# Editing a nanobody against a Hyphomicrobiales dehydratase

The target was a dehydratase from Hyphomicrobiales: MSFFDDIVIGEPVEIGTHLFTAEEIVRFARAFDPQPFHLDAEAAKASLFGGLCASGWHTTAVFMKLNVAFMAATAARRAAEGLDEPQWGPSPGVRNIKWLRPVYAGDRITYRTTATAKRLSQRRHGWAVIDSHVDAETQDGKAALGFDASVFLRTA

The starting nanobody, numbered sequentially along its chain, was: EVQLVESGGGVVQPGRSLRLSCAASGFSFRYYFMHWVRQAPGKGLEWIGNIFNEQLIFYNPSLKSLVTISRDDSTNTLYLQMNSLRAEDTAIYYCARSPKVTIGDVELLDYWGKGTLVTVSS

Modelled complex:
Amino acid sequence: MSFFDDIVIGEPVEIGTHLFTAEEIVRFARAFDPQPFHLDAEAAKASLFGGLCASGWHTTAVFMKLNVAFMAATAARRAAEGLDEPQWGPSPGVRNIKWLRPVYAGDRITYRTTATAKRLSQRRHGWAVIDSHVDAETQDGKAALGFDASVFLRTA
Amino acid sequence: EVQLVESGGGVVQPGRSLRLSCAASGFSFRYYFMHWVRQAPGKGLEWIGNIFNEQLIFYNPSLKSLVTISRDDSTNTLYLQMNSLRAEDTAIYYCARSPKVTIGDVELLDYWGKGTLVTVSS
Repeated sequence: MSFFDDIVIGEPVEIGTHLFTAEEIVRFARAFDPQPFHLDAEAAKASLFGGLCASGWHTTAVFMKLNVAFMAATAARRAAEGLDEPQWGPSPGVRNIKWLRPVYAGDRITYRTTATAKRLSQRRHGWAVIDSHVDAETQDGKAALGFDASVFLRTA
Repeated sequence: EVQLVESGGGVVQPGRSLRLSCAASGFSFRYYFMHWVRQAPGKGLEWIGNIFNEQLIFYNPSLKSLVTISRDDSTNTLYLQMNSLRAEDTAIYYCARSPKVTIGDVELLDYWGKGTLVTVSS
């Protein structure tokens, strides 16, 4: 069975968990989102957020870090079982990013992907398009991030 | 049965280097993320980092300049190279495995070695 055939629409797949430390939150923010409530715990306590929290862009970027690691492990395990390895193509985009609650220093965030559609491409023979929903939850099971993504997958 | 056995600990002077090893058996070593964790006297567990392969190595940012993690899949051995050791690096060092991708935390590590003691003292 191909990797394309093995994709189950509607089944959440956990891709990984990331501990957001204060040090990591500040390091990302200095480079990419230098707002006081992402940089300084005292300023953050005085803000509407109530504590040092990660940039929404940081929480979104961590999805890719975990996804790359997850796909590498998946490919290795499929090869060991004599199954095909996924051949991913480009992504046409990401849509509907929602930062649903702050991710605070010390939070563990678990990321999942759920395929919402798969179809053969009419314009790119030998390729499929996979649509997915990505969600991330805190250690307490509360939603922190959601977005939709599409990606090409080579079919064989 | 999964077994993880650390070795290479001992007493070392500040500023010196030390290499720890972890011998793995009872599972398909090359297909798992392997982790190093330490526990200093009177402190909680501190995640050092993990490795899947040469392109996928993740470190605790506070320890990144001190350590290098590597593995040899032909001998089922995980390594921790530590450089410029300080007294605060005195700890029990553990080898561990995870069933899933986890970065920065120890909650999801399913099998642990017994640890090897490193003492950094003059």

All structures, and every verdict on what an edit did to binding, were computed rather than measured.

Round 1. Leu56Phe, in the binder's CDR2 loop, greatly reduced predicted binding. The leucine had rested against Ala69, on a target helix. The variant could not be placed reliably on the target, so there were no new contacts to explain the loss, and the starting design was kept.

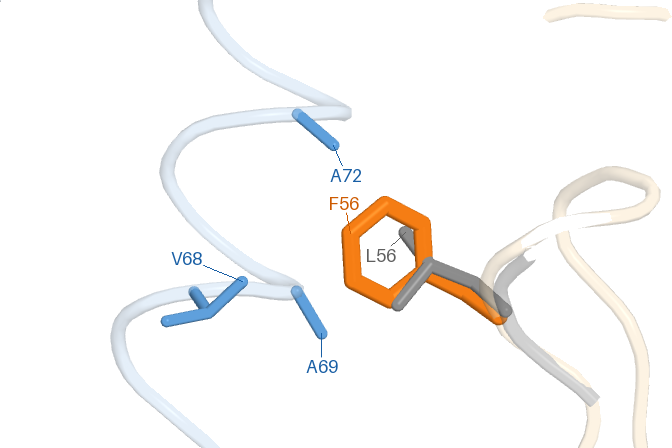
Leu56Phe near target Val68, Ala69 and Ala72, with the old side chain in gray, the new one in orange and target residues in blue. Only one of the repeated predictions is pictured each time, with dashes for its possible hydrogen bonds; some don't hold up in repeat predictions, and the text doesn't count them.

Round 2. With Asp105Gly, in CDR3, predicted binding was reduced. The aspartate had lain against target Leu19 and Arg108, forming a salt bridge with the arginine. Glycine has no side chain to offer that positive charge, a plausible cause of the loss, although the variant's position on the target was uncertain. The edit was dropped.

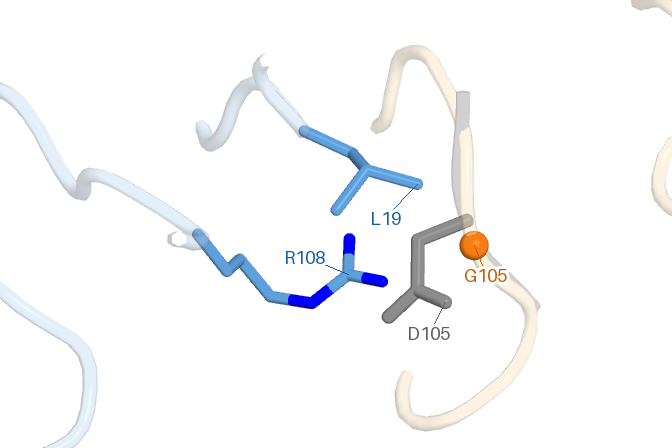
Asp105Gly beside target Leu19 and Arg108.

Round 3. Val101Pro, also in CDR3, greatly improved predicted binding and gave the best design so far. The valine had touched target Ala69 and Phe70 while its backbone hydrogen-bonded to that of Thr17, on a target strand. Proline kept all of this and also reached target Ile15. Elsewhere, binder Phe33 gained contact with target Ala73, and binder Lys100 eased away from target Glu14. Proline cannot donate a backbone hydrogen bond, but its carbonyl can accept one, and its ring may have held the loop in a shape suited to the strand.

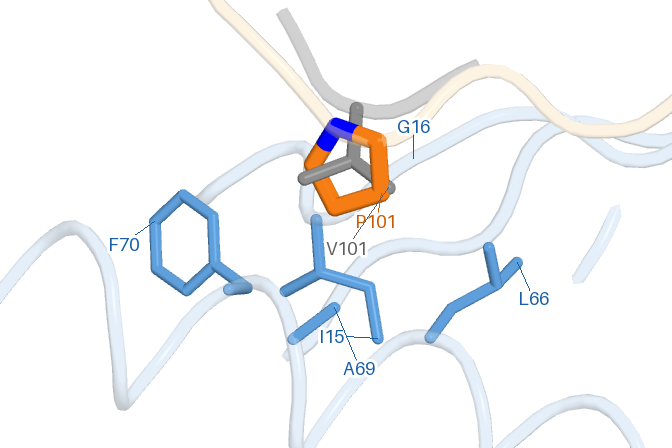
Val101Pro among target Ile15, Gly16, Leu66, Ala69 and Phe70.

Round 4. Leu56Phe was tried on the design carrying Pro101, and predicted binding was sharply reduced. Where leucine met only target Ala69, the phenylalanine spread across Val68, Ala69 and Ala72. Touching more of a surface need not mean fitting it better: the rigid ring may have sat awkwardly against the helix. Leucine stayed.

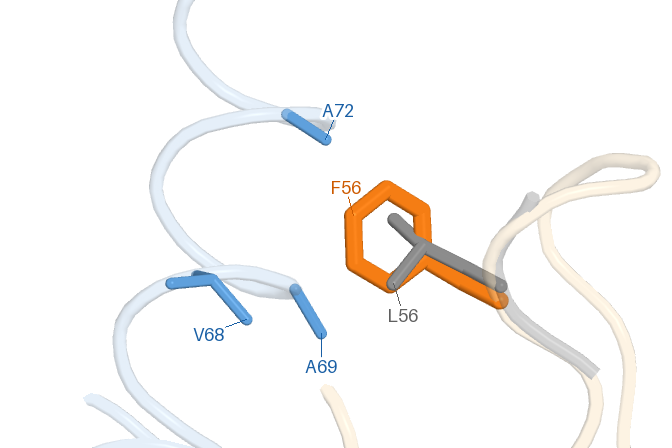
Leu56Phe with target Val68, Ala69 and Ala72.

Round 5. The CDR3 edit Lys100Val reduced predicted binding by a wide margin and was discarded. The lysine had only grazed target Glu14, whereas valine settled against target Phe70. A hydrophobic side chain beside an aromatic ring is ordinarily reasonable chemistry, so these contacts did not explain the loss.

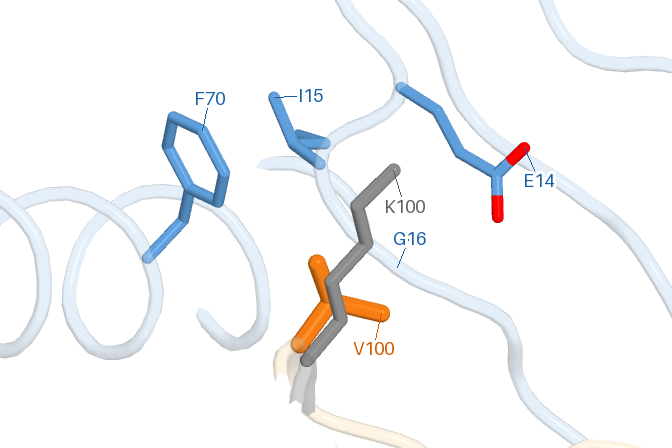
Lys100Val near target Glu14, Ile15, Gly16 and Phe70.

Round 6. Ile103Leu, in CDR3, left predicted binding greatly reduced. Both residues made backbone hydrogen bonds with target Thr17 and Leu19, and both lay against target His18, Lys65 and Leu66, so the contacts offered no explanation. One possibility is that isoleucine, which branches right next to the backbone, better supported the extended shape needed to pair with a strand. It was retained.

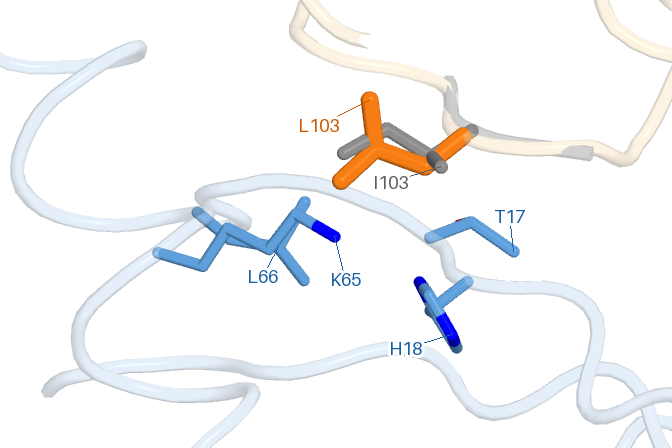
Ile103Leu among target Thr17, His18, Lys65 and Leu66.

Round 7. Phe58Ile in CDR2 was combined with Ile103Leu, Asp105His and Glu107Gln in CDR3, and predicted binding was greatly reduced. Binder Phe58 had leaned on target Lys65, while Asp105 formed its salt bridge with target Arg108 and Glu107 brushed the same arginine. The variant had no dependable modelled placement. Removing both negative charges near Arg108 may have hurt, but Ile103Leu had been costly alone, so the blame could not be divided. None of these edits was kept.

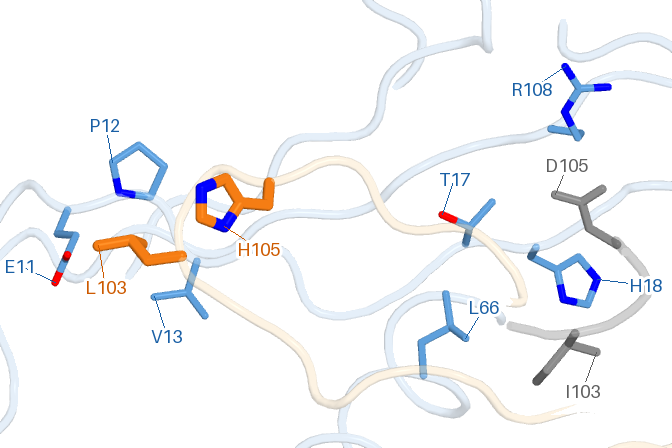
Ile103Leu and Asp105His laid onto the earlier design's pose, with target residues including Thr17, His18, Leu66 and Arg108.

Round 8. Together, Phe33Met in CDR1, Phe58Asp in CDR2, and Lys100Tyr and Glu107Asp in CDR3 strongly reduced predicted binding. Binder Phe33 had covered target Ala69 and Ala73, and Phe58 had met target Lys65; Lys100 and Glu107 had only skimmed target Glu14 and Arg108, respectively. Taking both aromatic rings off the helix could have cost hydrophobic contact, but the new complex was too uncertain to show this. The set was rejected.

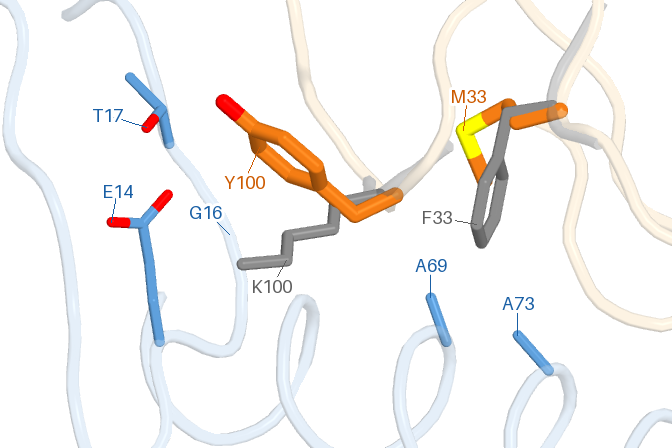
Lys100Tyr and Phe33Met overlaid on the earlier design's pose, with target Glu14, Gly16, Thr17, Ala69 and Ala73.

Round 9. After Phe52Leu, in CDR2, predicted binding was greatly reduced, and the edit was set aside. The phenylalanine had lain across target Ala72, Ala73 and Ala76, whose small methyl groups offer a shallow nonpolar surface. No trustworthy arrangement emerged for the leucine variant, leaving the cause unresolved.

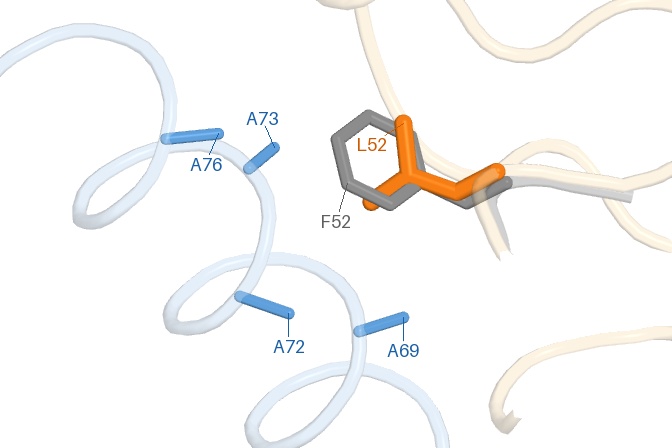
Phe52Leu beside target Ala69, Ala72, Ala73 and Ala76.

Round 10. Asp105Gly, now made alongside Pro101, reduced predicted binding. The aspartate's close contact and salt bridge with target Arg108 gave way to faint contact with target Leu19 and Arg108. This supported the inference that the charge pair was useful, and aspartate remained.

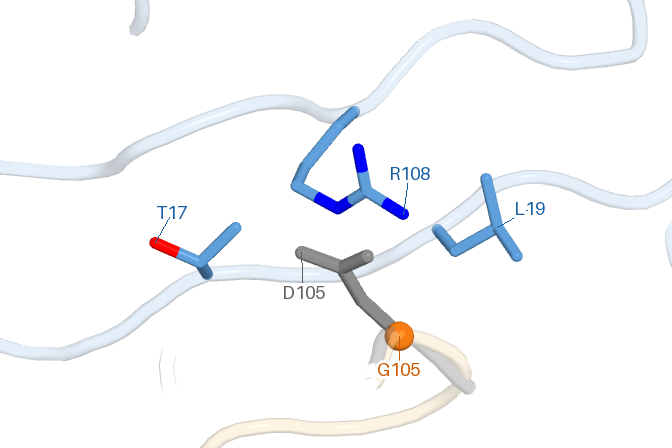
Asp105Gly with target Thr17, Leu19 and Arg108.

Round 11. Thr102Val, in CDR3, improved predicted binding and joined Val101Pro in the best design so far. Threonine and valine alike made only glancing contact with target Thr17. The changes lay next door: binder Pro101 gained contact with target Gly16, while binder Ile103 lost contact with target Leu66. Valine keeps threonine's branched shape but replaces its hydroxyl with a methyl, so the benefit may have come from how the loop settled.

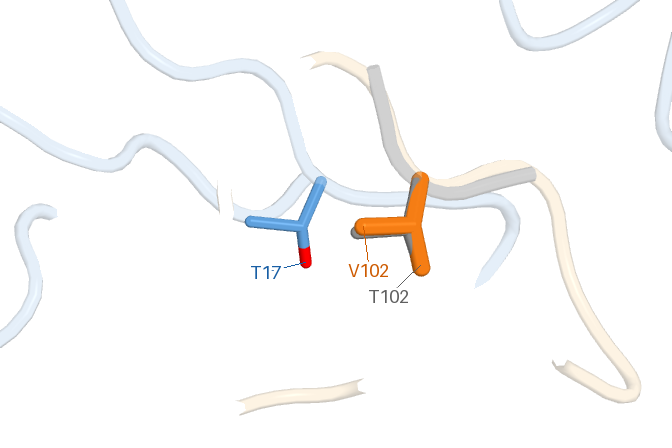
Thr102Val next to target Thr17.

Round 12. Phe33Leu, Leu56Trp, Glu107Tyr and Leu108Ile, spanning all three CDRs, greatly reduced predicted binding and were not kept. Beforehand, binder Phe33 had touched target Ala69 and Ala73, Leu56 had met target Ala69, Glu107 had formed a salt bridge with target Arg108, and Leu108 had rested on target Thr17. The variant could not be positioned with confidence. A bulky ring at 56 echoed the earlier phenylalanine edits, and the lost charge was another suspect, but neither was isolated.

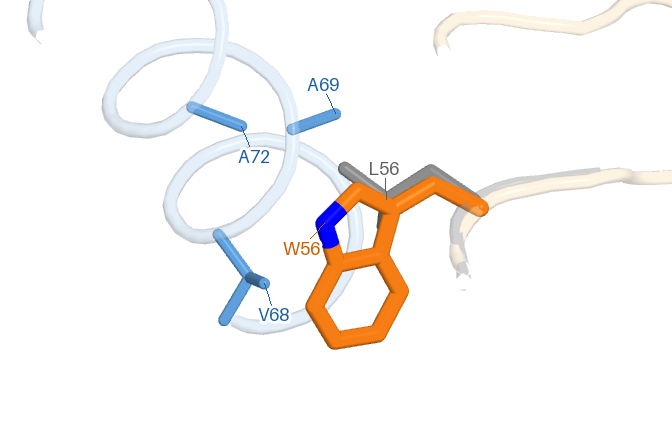
Leu56Trp superimposed on the earlier design's pose, near target Val68, Ala69 and Ala72.

Round 13. When Leu56Phe was added to the design carrying Pro101 and Val102, predicted binding was reduced, though less severely than in its earlier rounds. The ring again extended beyond target Ala69 to Val68 and Ala72. Binder Phe58 also gained contact with target Ala69, and binder Pro101 with target Leu66. Even so, leucine remained preferable, which suggested that shape mattered more than coverage here.

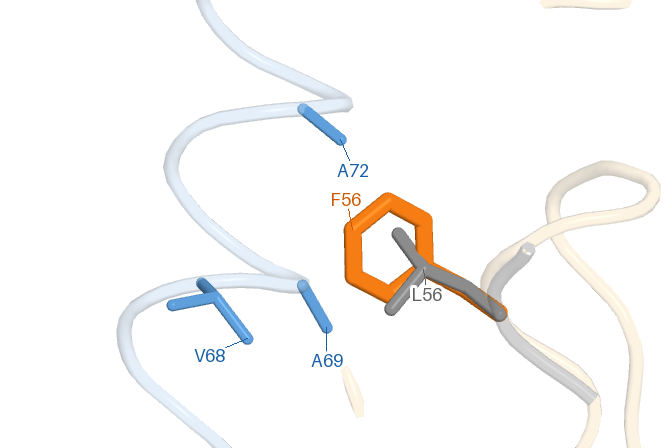
Leu56Phe alongside target Val68, Ala69 and Ala72.

Round 14. Asp105Gly, on that same best design so far, reduced predicted binding. The salt bridge disappeared, and glycine scarcely reached target Leu19 and Arg108. Binder Lys100 gained a hydrogen bond to the backbone of target Glu14, and binder Glu107 closed against Arg108, but binder Pro101 lost contact with target Ile15 and Gly16. The gains apparently did not cover the losses, and the aspartate was kept.

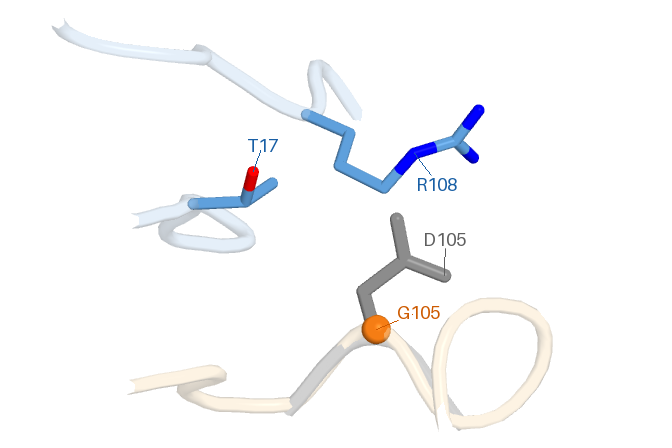
Asp105Gly near target Thr17 and Arg108.

Round 15. Tyr31Ala in CDR1, Phe52Leu in CDR2, and Lys100Val and Leu108Gly in CDR3 together improved predicted binding, and all were carried forward. Tyr31 had touched target Ala76 and Ala80; alanine touched target Ala76 and Arg77 and made a backbone hydrogen bond to the arginine. Leu52 kept target Ala72 and Ala73 but gave up Ala76. Val100 exchanged target Glu14 for Gly16 and Phe70, while Gly108 lost the leucine's contact with target Thr17 and found no lasting replacement. Binder Phe58 gained target Ala69, and binder Pro101 and Ile103 both gained target Leu66. Phe52Leu and Lys100Val had each been very costly alone on an earlier design, so their effects appeared to depend on their surroundings. Smaller side chains may have let the loops settle together differently, but no single edit could be credited.

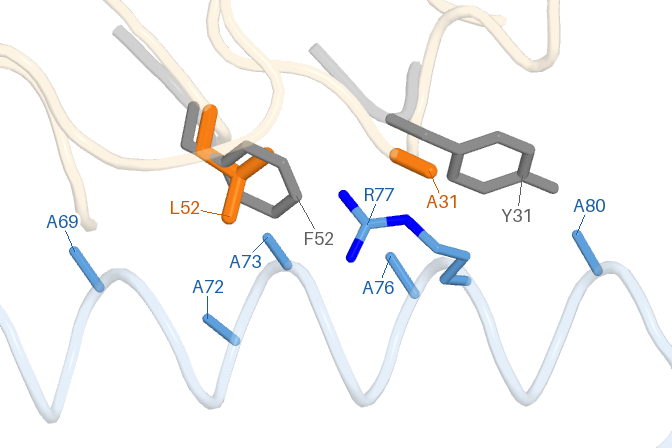
Tyr31Ala and Phe52Leu with target Ala69, Ala72, Ala73, Ala76, Arg77 and Ala80.

The best design overall came from round 15 and carried Tyr31Ala, Phe52Leu, Lys100Val, Val101Pro, Thr102Val and Leu108Gly. Its predicted binding was greatly improved over the start, and its interface was modelled with confidence.

Its sequence was: EVQLVESGGGVVQPGRSLRLSCAASGFSFRAYFMHWVRQAPGKGLEWIGNILNEQLIFYNPSLKSLVTISRDDSTNTLYLQMNSLRAEDTAIYYCARSPVPVIGDVEGLDYWGKGTLVTVSS

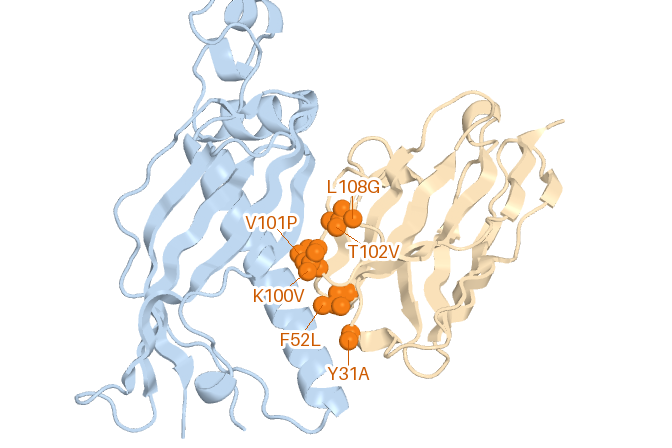
The whole final complex, with the target in pale blue, the binder in pale orange and side chains that differ from the start as orange spheres.

Against this target, the predictions favored a CDR3 whose backbone paired with target Thr17 and Leu19. They preferred proline at binder position 101, between strand and helix, valine at 102, isoleucine at 103, and aspartate at 105 facing target Arg108. Along the alanine-rich target helix, they favored nonpolar cover from binder Phe33, Leu52, Leu56 and Phe58, with backbone hydrogen bonds from binder Ala31 and Pro99 to target Arg77. Binder Ala31, Leu52, Val100 and Gly108 were supported only as a set. The predictions argued against an aromatic ring at 56, leucine at 103, glycine at 105, and making Phe52Leu or Lys100Val alone.